# Mutating a nanobody against a fibronectin type-III domain protein

A single glutamate stood out among the lysines, valines and arginine on the strands of this site. The target was a fibronectin type-III domain-containing protein from Clupeocephala, and the binder was a 112-residue nanobody. All structures and outcomes here were computed, and none was measured.

Target sequence: MPGVPGQPGKFKVSKVADTHIELTWEPAYTKEGIVNYELLYKPVKFGSLEKLTFGPRSSYTVEGLKANTEYSFSLAAISNKGIGAFTNELVQRTLQASMSQFDCVHLLYLQ

Starting nanobody: EVQLVESGGGLVQAGGSLRLSCVASGIPISNREMAWYRQPPGNERDWVATIDGSETDYADSVKGRFTVSRDNAKNTLYLQMNSLEPEDTATYYCWDQKDNIWGQGTLVTVSS

Modelled complex:
Amino acid sequence: MPGVPGQPGKFKVSKVADTHIELTWEPAYTKEGIVNYELLYKPVKFGSLEKLTFGPRSSYTVEGLKANTEYSFSLAAISNKGIGAFTNELVQRTLQASMSQFDCVHLLYLQ
Amino acid sequence: EVQLVESGGGLVQAGGSLRLSCVASGIPISNREMAWYRQPPGNERDWVATIDGSETDYADSVKGRFTVSRDNAKNTLYLQMNSLEPEDTATYYCWDQKDNIWGQGTLVTVSS
């Protein structure tokens, strides 16, 4: 393969919370070495595609997500020769929002 | 509609064993991708094990101690947990990939 990486392996969700999701993978093969990753994600039903670029690693926590919302994720490795193949879409829903102690106090007063 | 109901949790001493069950209704579980997650005190559910067809995979922290399996006739997913450690204390959730649904969870407490 002339310089672009293969698809990252075993791309999966390792942690699920209300406003973040941690993803893990195995490094894609490349003879040129991996210089970056590109992670794409969006809400499944409605929302804009987001693109993140970061250096070599085998995990990433996507923050700032909406609670109780289904997101799709895909990941590609980048070498000095270009971007490789993206993974298949990985779909996960964030958890329902936790009611904080301050939120509970405010709800009681608004009755 | 589709429901997952976990059971089998309880209090156990370190080194002990438990088997968790997840009974599915509204869908047959055969050949589906299903998983176990666990939520220690806090707001994150951590992946534990996946079964997809005949393939299984495990988090490093549970490899060799936990086994995921299913009984298609009983429409039930199992998690056999051996050599339990206090760090395994959590609420355990069954998850179904296709419908992206969770069970209600079953609490496992491992005392030292």

Numbering is sequential along each chain and follows no antibody scheme. At the start, the nanobody's framework lay along target residues 12 to 16, CDR2 met target Lys12, and CDR3 reached target Glu70 and Gln92. Each round mutated the incumbent, the best design so far, and was compared with it.

## Round 1: D57Y

Binder Asp57, in CDR2, formed a salt bridge with target Lys12. With tyrosine in place, predicted binding fell sharply. No reliable pose emerged, perhaps because a neutral ring could not replace the charge pair.

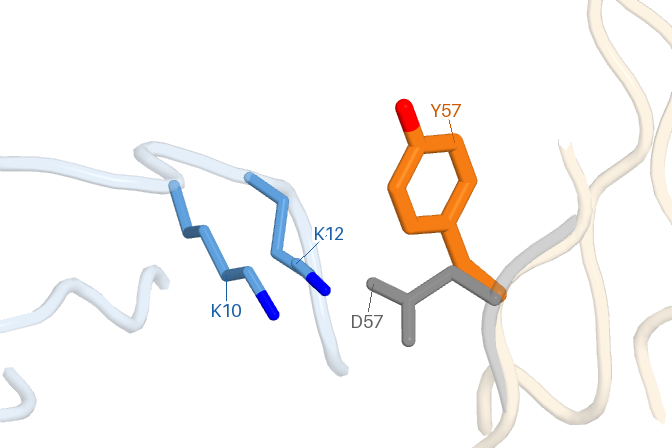
D57Y overlaid on the earlier pose near target Lys10 and Lys12, with the old side chain gray, the new one orange and target residues blue. Each close-up shows one of several predicted models, with close polar atoms joined by dashes; the description keeps to bonds found in a majority of the models.

## Round 2: N100V

Binder Asn100, in CDR3, hydrogen-bonded to target Glu70. Valine was predicted to be a severe impairment. The complex could not be placed with confidence; a short, branched hydrocarbon probably gave up the bond without reaching anything else.

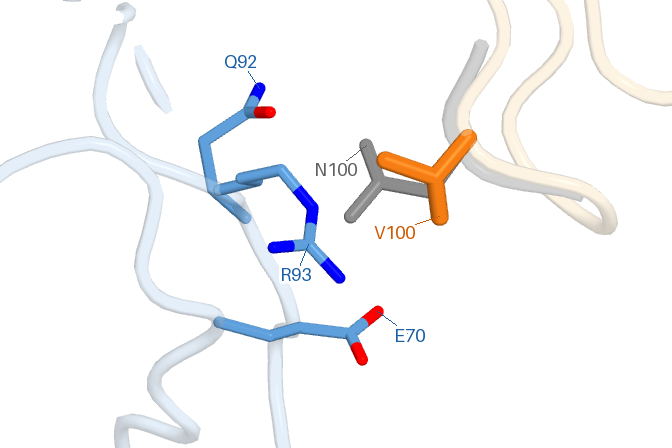
N100V overlaid on the earlier pose near target Glu70, Gln92 and Arg93.

## Round 3: D57G

Glycine removed the binder side chain that paired with target Lys12. The computed verdict was a large loss. Again no pose was dependable, so tyrosine's bulk alone seemed unlikely to explain round 1.

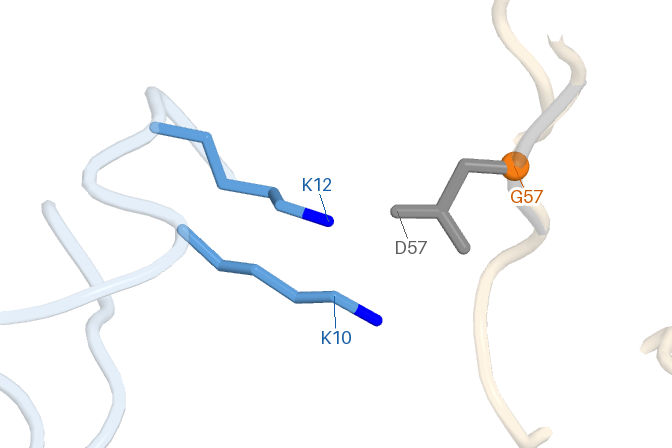
D57G overlaid on the earlier pose near target Lys10 and Lys12.

## Round 4: D57N

Asparagine kept the shape of binder Asp57, the partner of target Lys12, without its charge. On this prediction, binding would be far weaker. Even so close a match left the pose unresolved, which pointed to the negative charge itself.

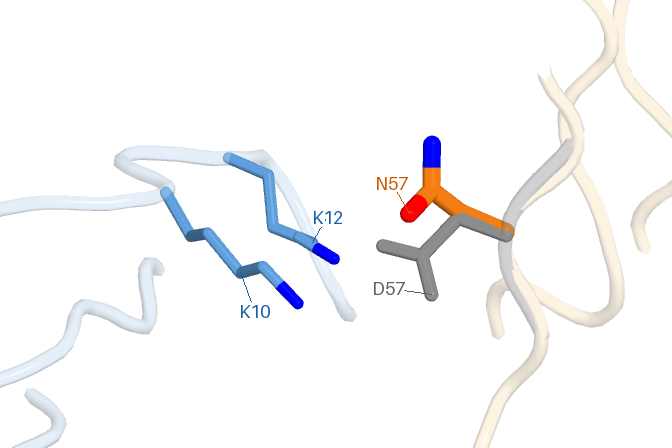
D57N overlaid on the earlier pose near target Lys10 and Lys12.

## Round 5: W95Q

Binder Trp95, in CDR3, rested against target Gln92. Glutamine was a probable wash in the model, and the incumbent stayed. Binder Gln95 and Asn100 both hydrogen-bonded to Gln92, but Asn100 left target Glu70 and binder Trp102 left target Leu95. The gains and losses apparently cancelled.

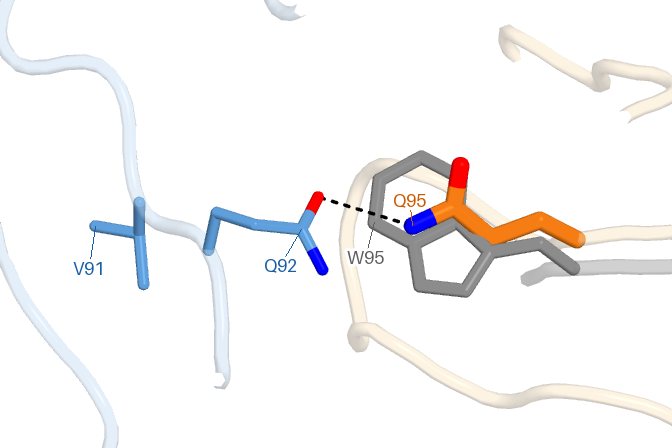
W95Q beside target Val91 and Gln92.

## Round 6: N100D

This mutation made an acid of binder Asn100, hydrogen-bonded to target Glu70. Predicted binding dropped steeply. No trustworthy pose remained, plausibly because the short aspartate faced a like charge and could reach no compensating partner.

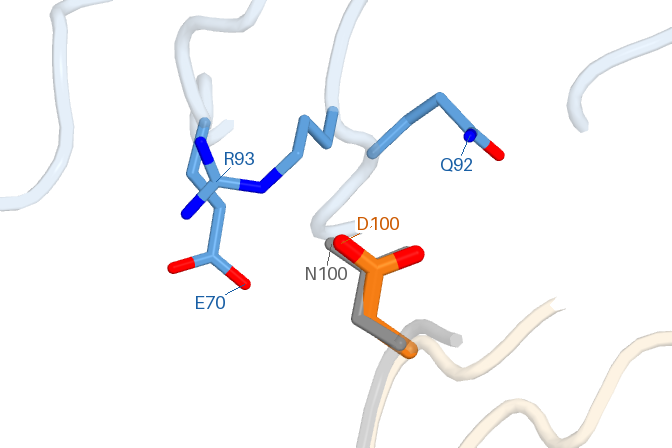
N100D overlaid on the earlier pose near target Glu70, Gln92 and Arg93.

## Round 7: W95Y and N100E

Binder Trp95 lay against target Gln92, and binder Asn100 bonded to target Glu70. Together the mutations were predicted to help binding, and the variant became the incumbent.

Tyr95 hydrogen-bonded to Gln92, and binder Gln97 gained a bond to the backbone of target Val91. Glu100 pressed against Glu70 despite their like charges, but also formed a salt bridge with target Arg93. Its extra length over aspartate may have allowed this, though neither mutation could be credited alone.

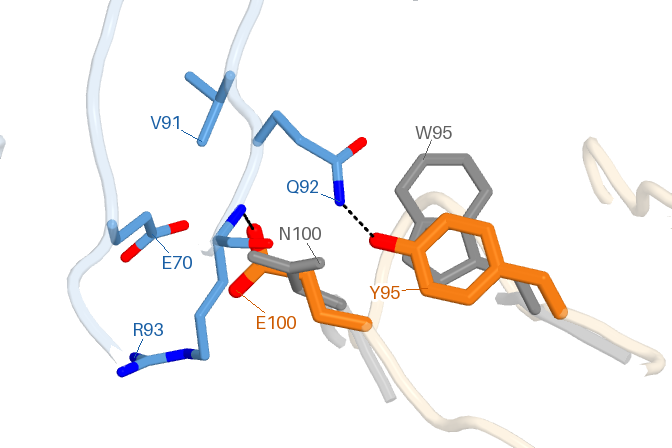
W95Y and N100E among target Glu70, Val91, Gln92 and Arg93.

## Round 8: E100F

Binder Glu100 sat between attraction to target Arg93 and repulsion from target Glu70. Phenylalanine enhanced the computed affinity and was carried forward with Tyr95.

The ring covered target Glu70, Val91, Gln92 and Arg93, while binder Gln97 added a hydrogen bond to Gln92. Charged side chains have hydrocarbon stems on which a flat ring can lie. That broad contact, with the repulsion gone, probably outweighed the lost salt bridge.

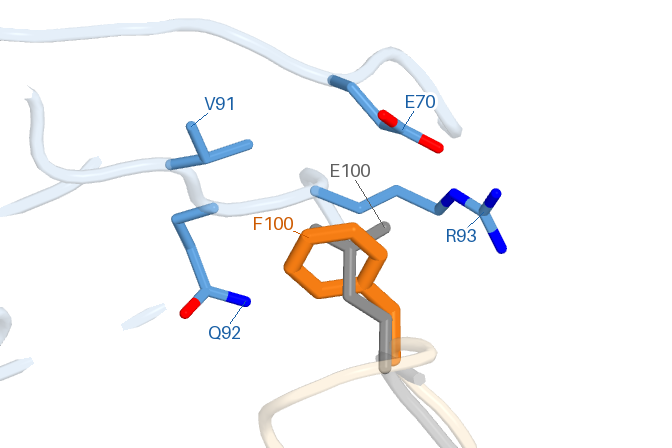
E100F among target Glu70, Val91, Gln92 and Arg93.

## Round 9: Y95S and F100W

Binder Tyr95 bonded to target Gln92, and binder Phe100 covered the four-residue patch around it. The predicted verdict on the pair was a heavy loss.

Trp100 still covered the patch and hydrogen-bonded to target Glu70, and binder Asp46 went from packing against target Lys15 to a salt bridge with it. However, Ser95 made no lasting contact and binder Gln97 lost its bond to Gln92. Either mutation could have been responsible.

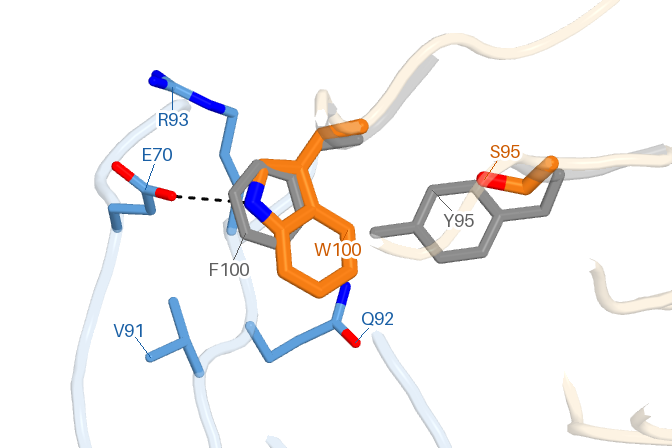
Y95S and F100W among target Glu70, Val91, Gln92 and Arg93.

## Round 10: Y95N

Here only binder Tyr95, hydrogen-bonded to target Gln92, changed. By the model, asparagine would make binding much weaker.

Asn95 held no stable contact, binder Gln97 released Gln92, and binder Phe100 left target Glu70. New links from binder Tyr37 to the target Val13 backbone and from binder Asp46 to target Lys15 did not compensate. Reach seemed to matter: tryptophan, glutamine and tyrosine all met Gln92, whereas serine and asparagine did not.

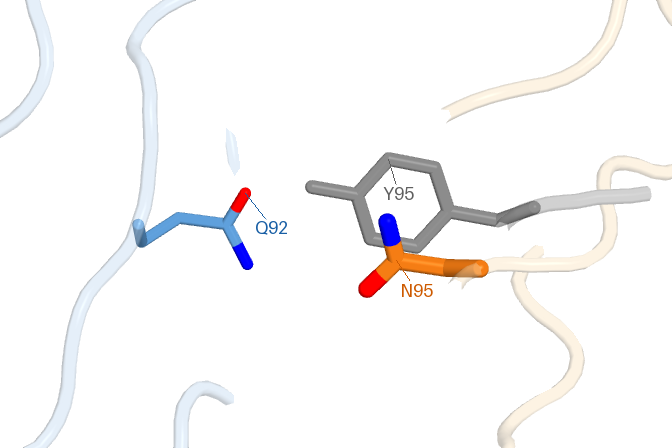
Y95N beside target Gln92.

## Round 11: F100W

This round enlarged only binder Phe100, which spanned target Glu70, Val91, Gln92 and Arg93. The prediction was a major impairment. Trp100 kept three of those partners but missed Gln92. The larger ring may have fitted less well, though that small contact change hardly explained so large a drop.

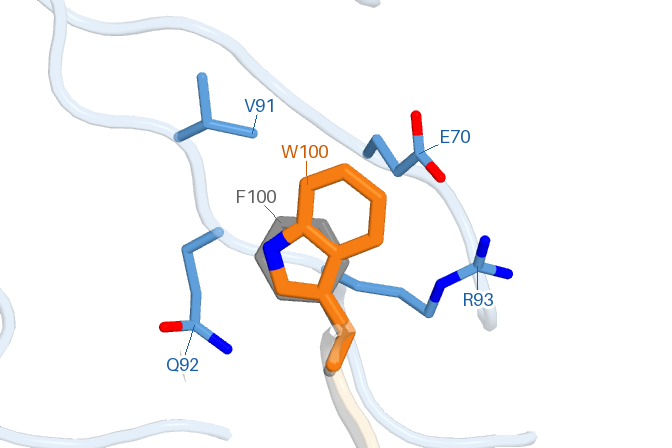
F100W among target Glu70, Val91, Gln92 and Arg93.

## Round 12: D99Y and F100E

Binder Asp99, in CDR3, had no persistent target contact, while binder Phe100 lay across the Glu70 patch. With both mutations in place, modelled binding fell far.

Tyr99 found no partner. Glu100 regained target Arg93 along with the repulsion from target Glu70, and binder Gln97 lost target Gln92. Undoing round 8 probably cost something, but the share due to Tyr99 was unknown.

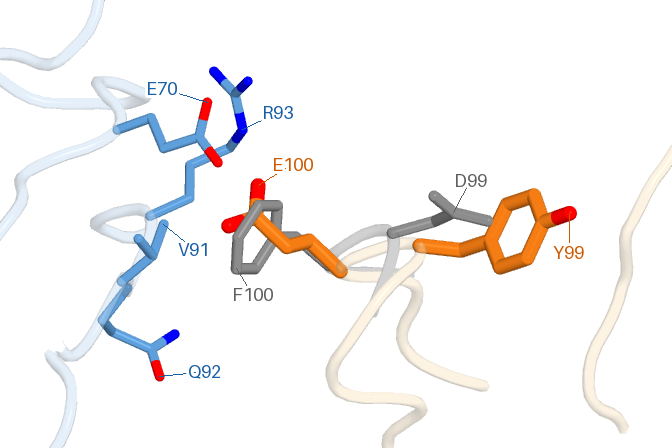
D99Y and F100E with target Glu70, Val91, Gln92 and Arg93.

## Round 13: D57F

Binder Asp57 still formed its salt bridge with target Lys12. Phenylalanine appeared to hurt predicted binding badly. The nanobody adopted a different pose, with Phe57 against target Lys31, suggesting that the charge pair had helped fix its orientation.

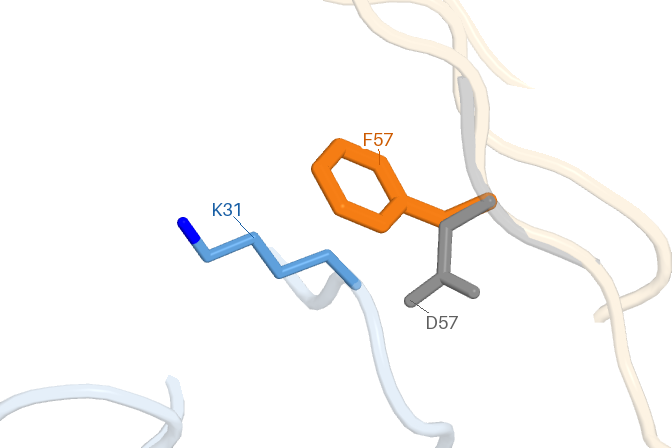
D57F near target Lys31, with the earlier binder overlaid on the new pose.

## Round 14: D99F and F100W

Binder Asp99 had no regular partner, and binder Phe100 touched target Glu70, Val91, Gln92 and Arg93. The double mutation greatly reduced computed affinity.

Phe99 stayed unengaged. Trp100 lay on Glu70 and Val91 only, bonding to the latter's backbone, and binder Gln97 lost Gln92. Given round 11, tryptophan could have accounted for the drop by itself.

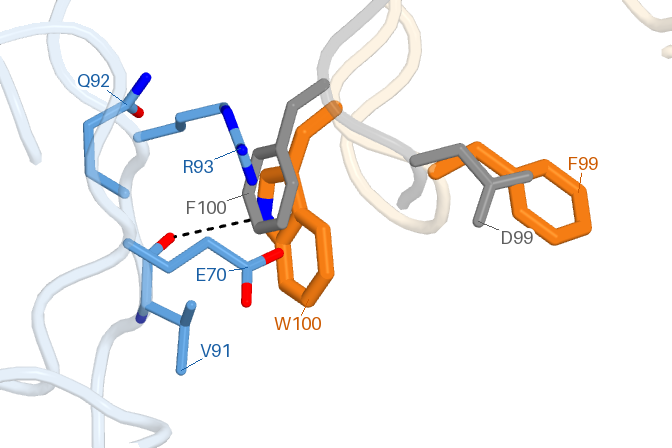
D99F and F100W with target Glu70, Val91, Gln92 and Arg93.

## Round 15: D57W

Tryptophan replaced binder Asp57 opposite target Lys12. The modelled verdict was a large loss. No convincing pose formed; although aromatic rings can attract lysine, none tried here seemed able to stand in for the acid.

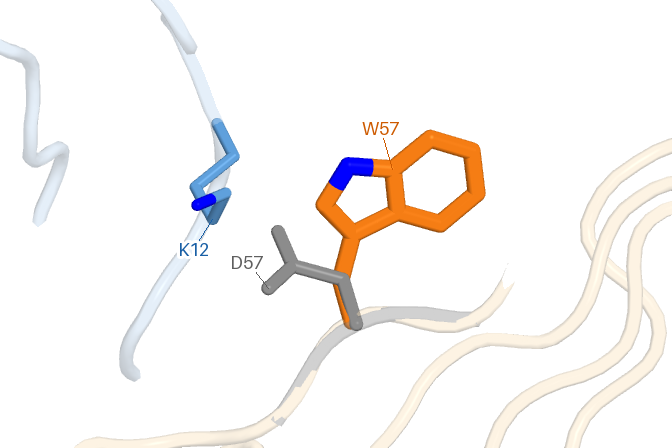
D57W overlaid on the earlier pose near target Lys12.

## Round 16: D99N

This mutation neutralized binder Asp99, which did not consistently touch the target. On this prediction, binding would be about the same, so the incumbent stayed. Asn99 also lacked a partner, and the negative charge looked dispensable.

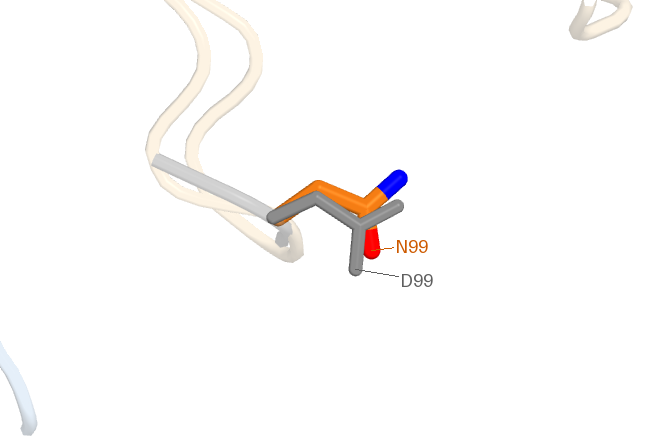
D99N, with no target residue close enough to draw.

## Round 17: D99R

Arginine reversed the charge of the unpaired binder Asp99. It was a probable impairment to computed binding. Arg99 made no sustained contact, so the contacts did not explain the result. Distant repulsion from the site's basic residues was one possibility.

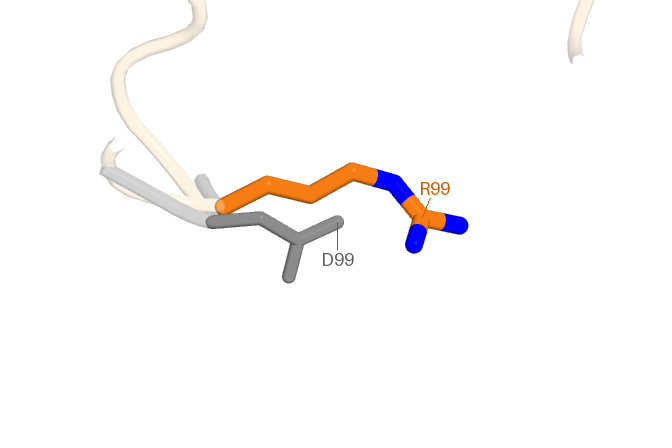
D99R, with no target residue close enough to draw.

## The final design

The best design came from round 8 and differed from the start by W95Y and N100F. It was predicted to bind far better than the starting nanobody, with a confidently modelled interface.

Final sequence: EVQLVESGGGLVQAGGSLRLSCVASGIPISNREMAWYRQPPGNERDWVATIDGSETDYADSVKGRFTVSRDNAKNTLYLQMNSLEPEDTATYYCYDQKDFIWGQGTLVTVSS

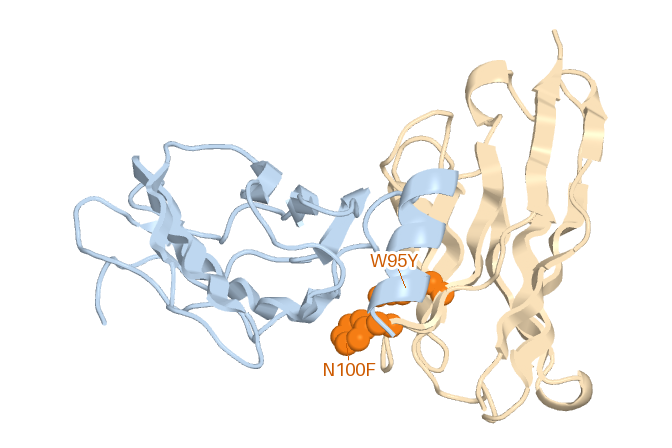
The final complex, with the target pale blue, the binder pale orange and the side chains mutated from the start as orange spheres.

## What this target wants

The predictions favored aspartate at binder position 57, facing target Lys12. All five neutral replacements lost or changed the pose, and glutamate was untested.

At binder position 100 they favored phenylalanine, lying across target Glu70, Val91, Gln92 and Arg93. Tryptophan and glutamate fared worse, as did valine and aspartate in the starting background. Binder position 95 seemed to need a side chain long enough to reach Gln92, such as tyrosine, with binder Gln97 bonding to Gln92 and the Val91 backbone. Short residues at 95 and arginine at 99 were disfavored, although 99 tolerated asparagine.

The framework supplied the rest of the modelled interface. Binder Arg45 and Trp47 paired backbone to backbone with target Val16 and Ser14, and binder Glu44 engaged target Lys15 and His20. Binder Tyr37, Asp46, Trp47 and Trp102 packed against target Val16, Lys15, Lys12 and Leu95, respectively. These positions were never mutated, so their side-chain preferences remained untested.